The target is a response regulator receiver domain-containing protein from Algoriphagus.

Target sequence: MRFQFYKIISAKSKFIWLVNSVWFYALATIFGSIVTPQRMKRILIIEDDLLISSLVQFRLKKDGYETLLAQDGNAGIDAINTEYLDMIITDVMIPYKNGIEIIHHARNTKPEIPIIVLSSLGEEEKIVLEAFNLGVSDFIPKPFNPNELAIRVKRIFKS

Starting minibinder sequence: SIAAYKRQLAQIIADYKRDRPEQKRRKRARGESTADDAPLDDEENRSISNTYYPLLALQEEVKRAVGGTPEGQALLAEILAVTEAIVAANSN

Folding the sequences together gives this model.
Amino acid sequence: MRFQFYKIISAKSKFIWLVNSVWFYALATIFGSIVTPQRMKRILIIEDDLLISSLVQFRLKKDGYETLLAQDGNAGIDAINTEYLDMIITDVMIPYKNGIEIIHHARNTKPEIPIIVLSSLGEEEKIVLEAFNLGVSDFIPKPFNPNELAIRVKRIFKS
Amino acid sequence: SIAAYKRQLAQIIADYKRDRPEQKRRKRARGESTADDAPLDDEENRSISNTYYPLLALQEEVKRAVGGTPEGQALLAEILAVTEAIVAANSN
């Protein structure tokens, strides 16, 4: 929320800034509460394909999520170990550590984190079943509609 | 076939080029920011559907059908180049 105040100063900046400020104070007054600032949700995207990673990052950033990109499995594991994350979106076929290894690692270190798998129709059934058995939150087949991806992400966060 | 896939890519590029100036012109006419952190509007949602989804669908089909061939790999490189150009143009 605070970042929006800095970023909307443009062609109609003063009016938008004033409206957001008044809206914030009005909400606090009406509900009689201190609204705790919501932390920006941080989503790790583990994907080596530029089209897919750009699409997912672009769509999710427009919904107000922070995105982190790992372009191979080793970078994905490093991010899982070192970063605060609210969700993982991973491809199955990525360099060095496949998506199953990543999911297994995440379940050992962040057992409750929601995981979405991006899958191809031609992927082996045993790989899909193994990911399902590890408790992934959703499977999204490629090619996917980015608006549908965003709806599924929002649904998972609301649960 | 490779020729059919190349025609599909050319169509996607043509549609993007036709639609992008109109989208930006309408946003400027409304006084809206074209910055990356602005909320999506209906035109941006249509642009995602009209450009990125067909590119992704084409890329996956080319990988599946002809990805093991030199001609298929060359086409995947073309799709990547188009993707990079569109991402760069949309990051302004």

Every structure and every change in binding described here comes from computation, and none from a laboratory measurement.

The first design makes the swap E60->M in helix 2 of the binder, where the glutamate lies against K142 and P143 in a target loop. With E60->M on the binder, predicted binding is down against the starting sequence, which remains the incumbent, the best design so far. The model cannot place this variant with confidence, so there are no new contacts to explain the drop.

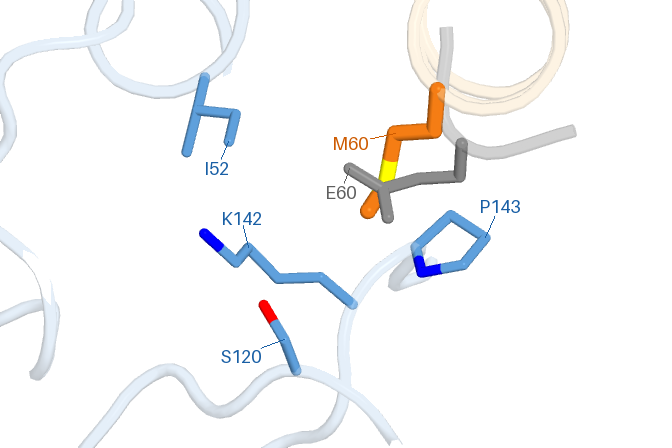
E60->M near target I52, K142 and P143, with the old side chain in gray, the new one in orange and the target's residues in blue. In every panel, a dashed line is a polar contact in that particular model; some don't hold up in repeat predictions, and the text doesn't count them.

Next comes Q59->K, also in helix 2. The glutamine hydrogen-bonds to target D49 and rests against target L51. Per the model, Q59->K probably impairs recognition of the target severely. No reliable pose emerges. Lysine might seem a natural partner for an aspartate, but this site may need the shape and hydrogen-bonding geometry of a neutral amide, especially beside a leucine.

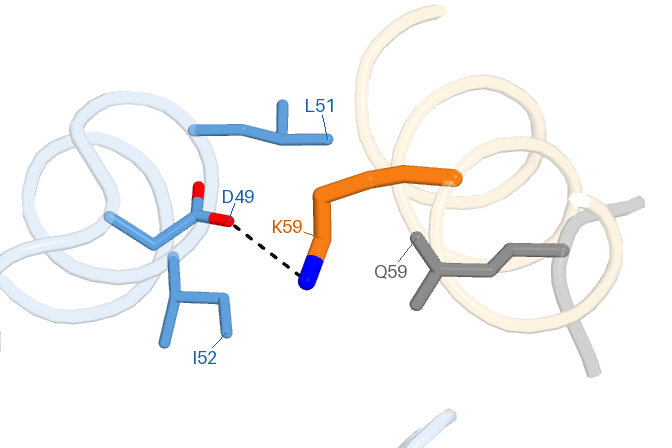
Q59->K with target D49, L51 and I52.

In helix 3, E84->Q removes the charge from a binder residue that touches target L50. The swap makes predicted binding much stronger, and this design becomes the incumbent. Q84 itself holds no lasting contact with the target. Elsewhere, binder N45 gains a backbone hydrogen bond to target N147, binder S49 bonds to target N145, and binder L56 trades target F144 for target L55. Removing a charge beside a hydrophobic side chain may let the whole binder settle more favorably.

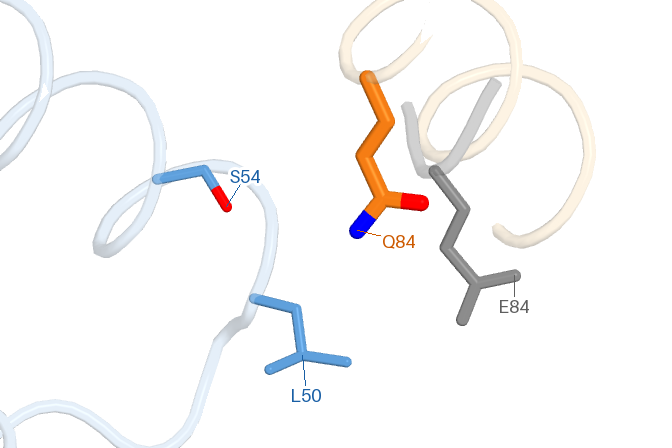
E84->Q with target L50 and S54.

Y52->L replaces a helix 2 tyrosine that, in the incumbent, leans on target L55 and F58. Once the swap is made, the binder is expected to grip the target far more tightly, and the new incumbent carries both Q84 and L52. The leucine keeps the same partners, which suggests that a smaller, wholly nonpolar side chain fits this hydrophobic patch better. Nearby, binder R46 takes over the backbone hydrogen bond to target N147 from binder N45, which now meets target K62, while binder I48 leaves target P146 and N147.

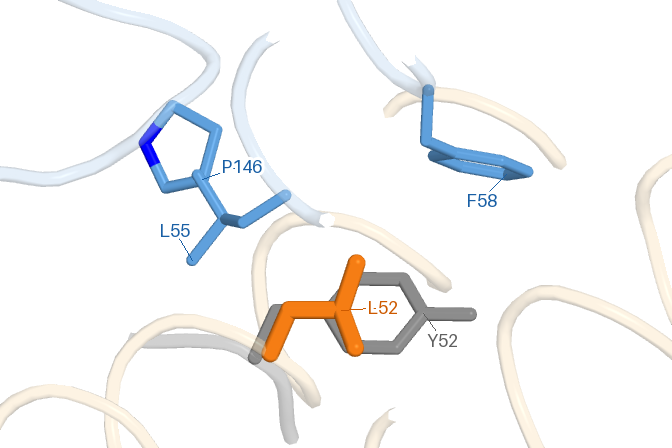
Y52->L with target L55, F58 and P146.

At the same position, L52->M exchanges the branched side chain lying on target L55 and F58 for a longer, flexible one. The predicted outcome is essentially no change in affinity, so L52 stays. Methionine keeps target L55, gives up F58 and reaches R59 and P146, while hydrogen bonding to target N147 passes from binder R46 to S49. The patch appears to accept either medium-sized hydrophobic residue.

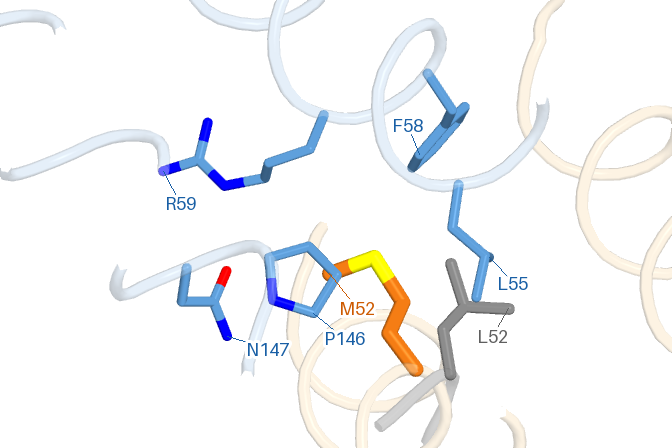
L52->M with target L55, F58, R59 and P146.

The swap L80->K falls in helix 3, where the leucine sits against target L50 and L51. With L80->K on the binder, computed binding is sharply down against the incumbent. The lysine finds no stable partner, and binder N45 and R46 lose their contacts with target K62 and N147. A charged side chain is probably a poor cover for the target's leucines.

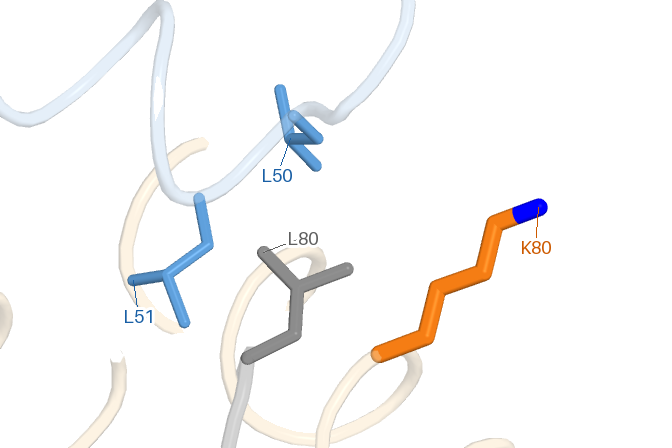
L80->K with target L50 and L51.

Back in helix 2, K63->I replaces the lysine that forms a salt bridge with target D49. Per the model, this swap probably does great harm to recognition of the target. Isoleucine makes no persistent contact across the interface. Binder E60 no longer sits close to the like charge of D49, but any relief this brings seems small beside the loss of the salt bridge.

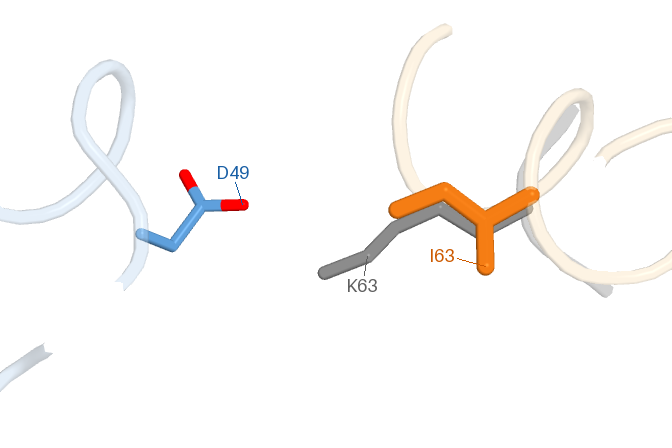
K63->I with target D49.

E60->R reverses the charge of that binder glutamate, which lies on target K142 and P143 and close to target D49. The swap makes modelled binding much weaker. The variant has no trustworthy pose, so the reason is conjecture: arginine could complement D49, but it also brings bulk and positive charge next to K142.

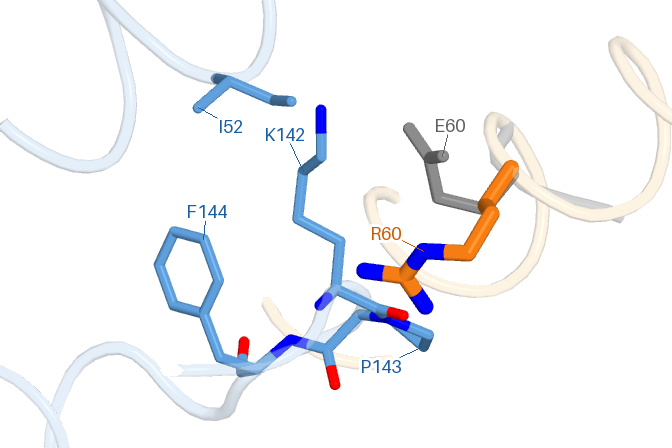
E60->R laid onto the earlier design's pose, with target I52, K142, P143 and F144.

The design R46->M/I48->Q changes two helix 2 residues. R46 touches target N147 and makes a backbone hydrogen bond to it, while I48 rests on target F58. Once both swaps are made, the binder is predicted to hold the target more loosely than the incumbent does. M46 only grazes N147, whereas Q48 stays on F58 and adds a hydrogen bond to target K62. Neighboring bonds also shift, with target N145 losing binder N50 and gaining binder S49. A polar amide may suit F58 less well than isoleucine does, but the effects of the two swaps cannot be separated.

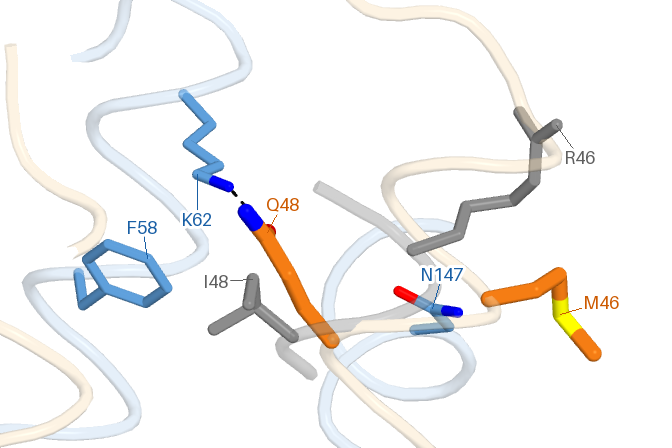
R46->M/I48->Q with target F58, K62 and N147.

Y53->F takes the hydroxyl off a helix 2 ring that lies along the target loop at P143, F144 and N145. For this swap, the prediction is about the same affinity, and the incumbent keeps its tyrosine. Phenylalanine meets the same residues, so the hydroxyl apparently adds little.

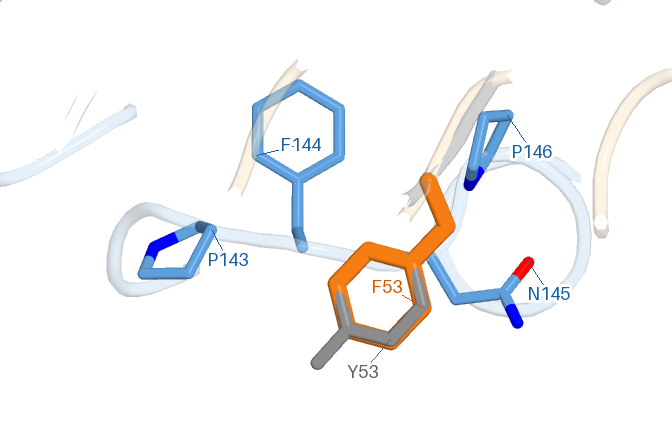
Y53->F with target P143, F144, N145 and P146.

Another helix 2 pair is N45->W/L56->S. N45 touches target K62, and L56 nestles among target L51, I52, L55, P143 and F144. With these swaps on the binder, predicted binding is far below the incumbent's. The model settles on no dependable arrangement of the complex. A small polar serine would plausibly leave the hydrophobic hollow around position 56 unfilled, although the bulky tryptophan may also contribute.

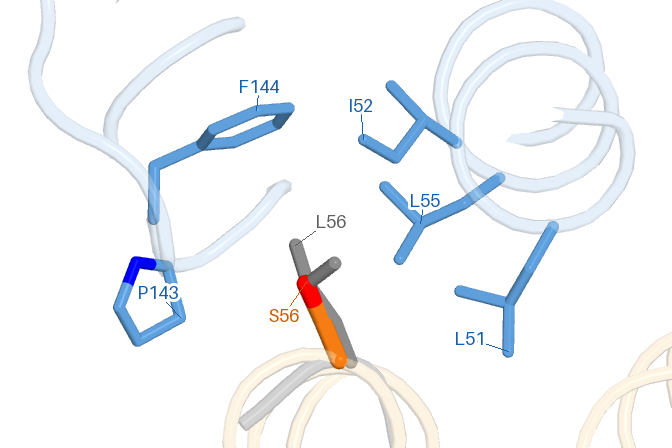
L56->S laid onto the earlier design's pose, with target L51, I52, L55, P143 and F144.

P54->L/E60->M also alters helix 2. The proline has no regular contact with the target, and the glutamate lies on target K142 and P143, near the negative charge of target D49. Per the model, the pair probably enhances recognition of the target, and both swaps join Q84 and L52 in the incumbent.

L54 likewise stays out of the interface, while M60 keeps K142 and P143 without placing a like charge near D49. Binder S49 now hydrogen-bonds to target N145 and the backbone of target N147, as binder N45 and R46 give up their holds on target K62 and N147. Replacing proline may steady the helix, and methionine may ease repulsion. Yet E60->M alone fares worse in the starting sequence, so any benefit from it presumably depends on L54 or the earlier swaps, and neither member of the pair can take the credit alone.

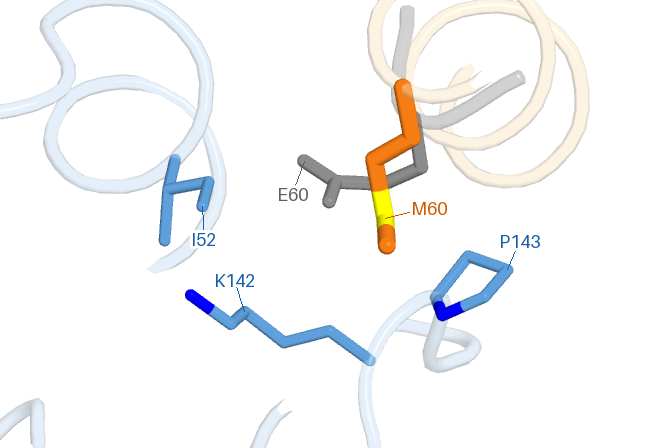
E60->M with target I52, K142 and P143.

R46->Y puts an aromatic ring at a binder position where arginine now only brushes target N147. The swap makes predicted binding scarcely different, and the incumbent stands. Tyrosine meets N147 just as lightly, probably because the position is too peripheral to offer the ring a surface.

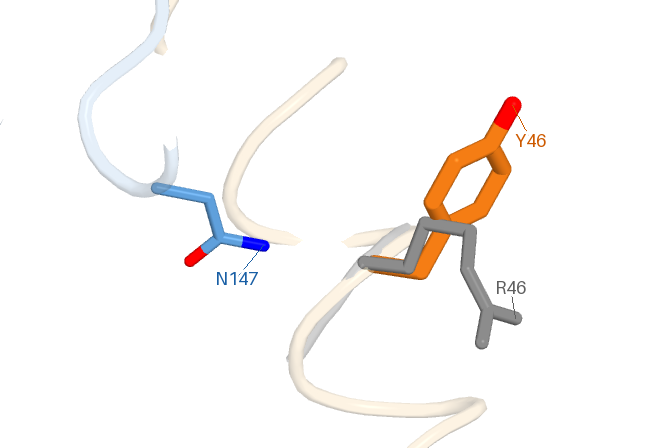
R46->Y with target N147.

R46->L gives the same binder position a branched aliphatic side chain in place of the arginine that skims target N147. Once it is made, the binder is expected to grip about as tightly as the incumbent does, and the swap is not kept. Leucine also makes only glancing contact, so it likely buries little hydrophobic surface.

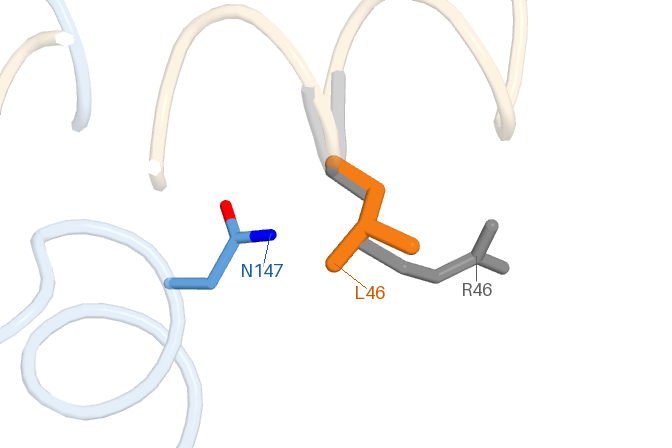
R46->L with target N147.

Y53->G removes the whole binder side chain that covers target P143, F144 and N145. The predicted outcome is no appreciable change in affinity, and Y53 is retained. Glycine has only faint contact with target F144 and P146. Binder S49 loses its hydrogen bonds to target N145 and N147, while binder N45 returns to target K62 and binder R46 regains its backbone bond to N147. These shifts may compensate, or the ring may matter less than its contacts suggest.

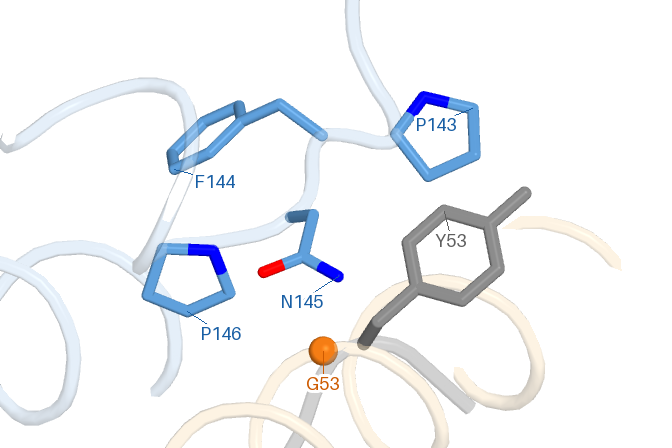
Y53->G with target P143, F144, N145 and P146.

R46->E reverses the charge of the binder arginine that lightly touches target N147. With R46->E on the binder, computed binding is flat against the incumbent, which stays in place. The glutamate does form a hydrogen bond to N147, but at the rim of an interface such a bond may do little more than replace one to water.

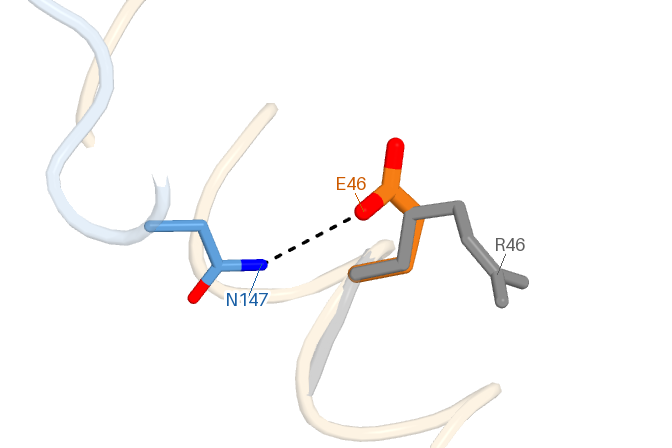
R46->E with target N147.

L40->M/L80->Q combines a swap in a binder loop with one in helix 3. L40 just reaches target K62, and L80 lies against target L50 and L51. Per the model, the pair probably impairs recognition of the target. M40 rests more fully on K62, but Q80 only skirts target D49, L50 and L51. Binder Q84 gains a hydrogen bond to target S54, and binder S49 loses its bonds to target N145 and N147. Lost hydrophobic packing at position 80 would agree with the L80->K result, though this design does not isolate it.

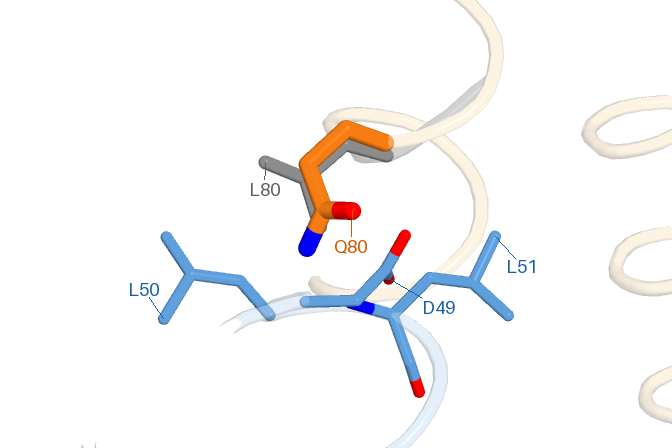
L80->Q with target D49, L50 and L51.

L55->F enlarges the binder's own L55, a helix 2 residue in slight contact with target L51. The swap leaves modelled binding much the same and is not carried forward. Phenylalanine engages L51 no more than leucine does, so the added bulk probably lies outside the interface. Binder S49 loses its hydrogen bond to target N145 at no evident cost.

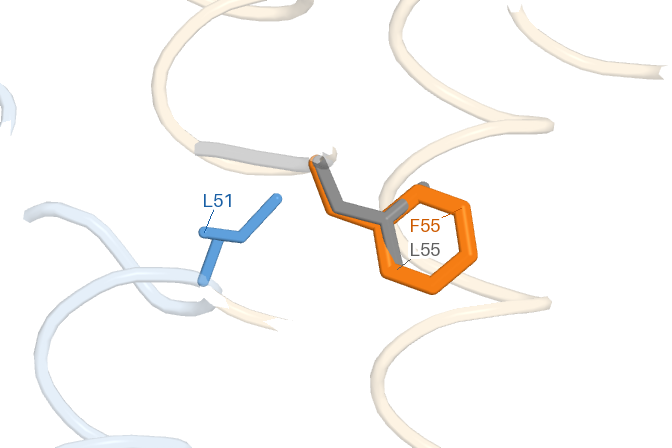
Binder L55->F with target L51.

The best design overall carries Y52->L/P54->L/E60->M/E84->Q. Its interface is modelled with confidence, and its predicted binding is far better than that of the starting sequence.

Final sequence: SIAAYKRQLAQIIADYKRDRPEQKRRKRARGESTADDAPLDDEENRSISNTLYLLLALQMEVKRAVGGTPEGQALLAEILAVTQAIVAANSN

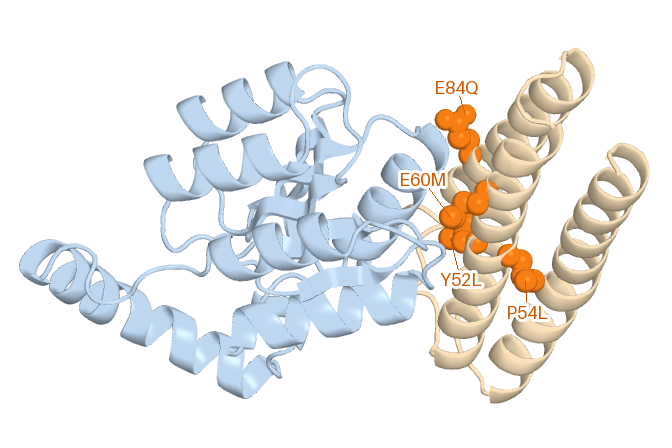
The whole final complex, with the target in pale blue, the binder in pale orange and the side chains that differ from the start as orange spheres.

For this target, the predictions favor a binder that covers the hydrophobic surface formed by target L50, L51, I52, L55 and F58 with nonpolar side chains from helices 2 and 3. Binder position 52 does best with leucine or methionine, and position 80 with leucine. Binder L56 and I48 look worth keeping too, although the evidence for each comes from paired swaps. Beside this patch, target D49 is best served by a hydrogen bond from binder Q59 and a salt bridge from binder K63.

The predictions also favor neutral glutamine over glutamate at binder position 84, and methionine at 60 when it comes with leucine at 54 in a design already carrying L52 and Q84. Binder positions 46, 53 and 55 tolerate the replacements tried without gaining from them. The changes to avoid are positive charge at binder positions 59, 60 or 80, loss of the lysine at 63, and probably polar side chains at 48, 56 or 80.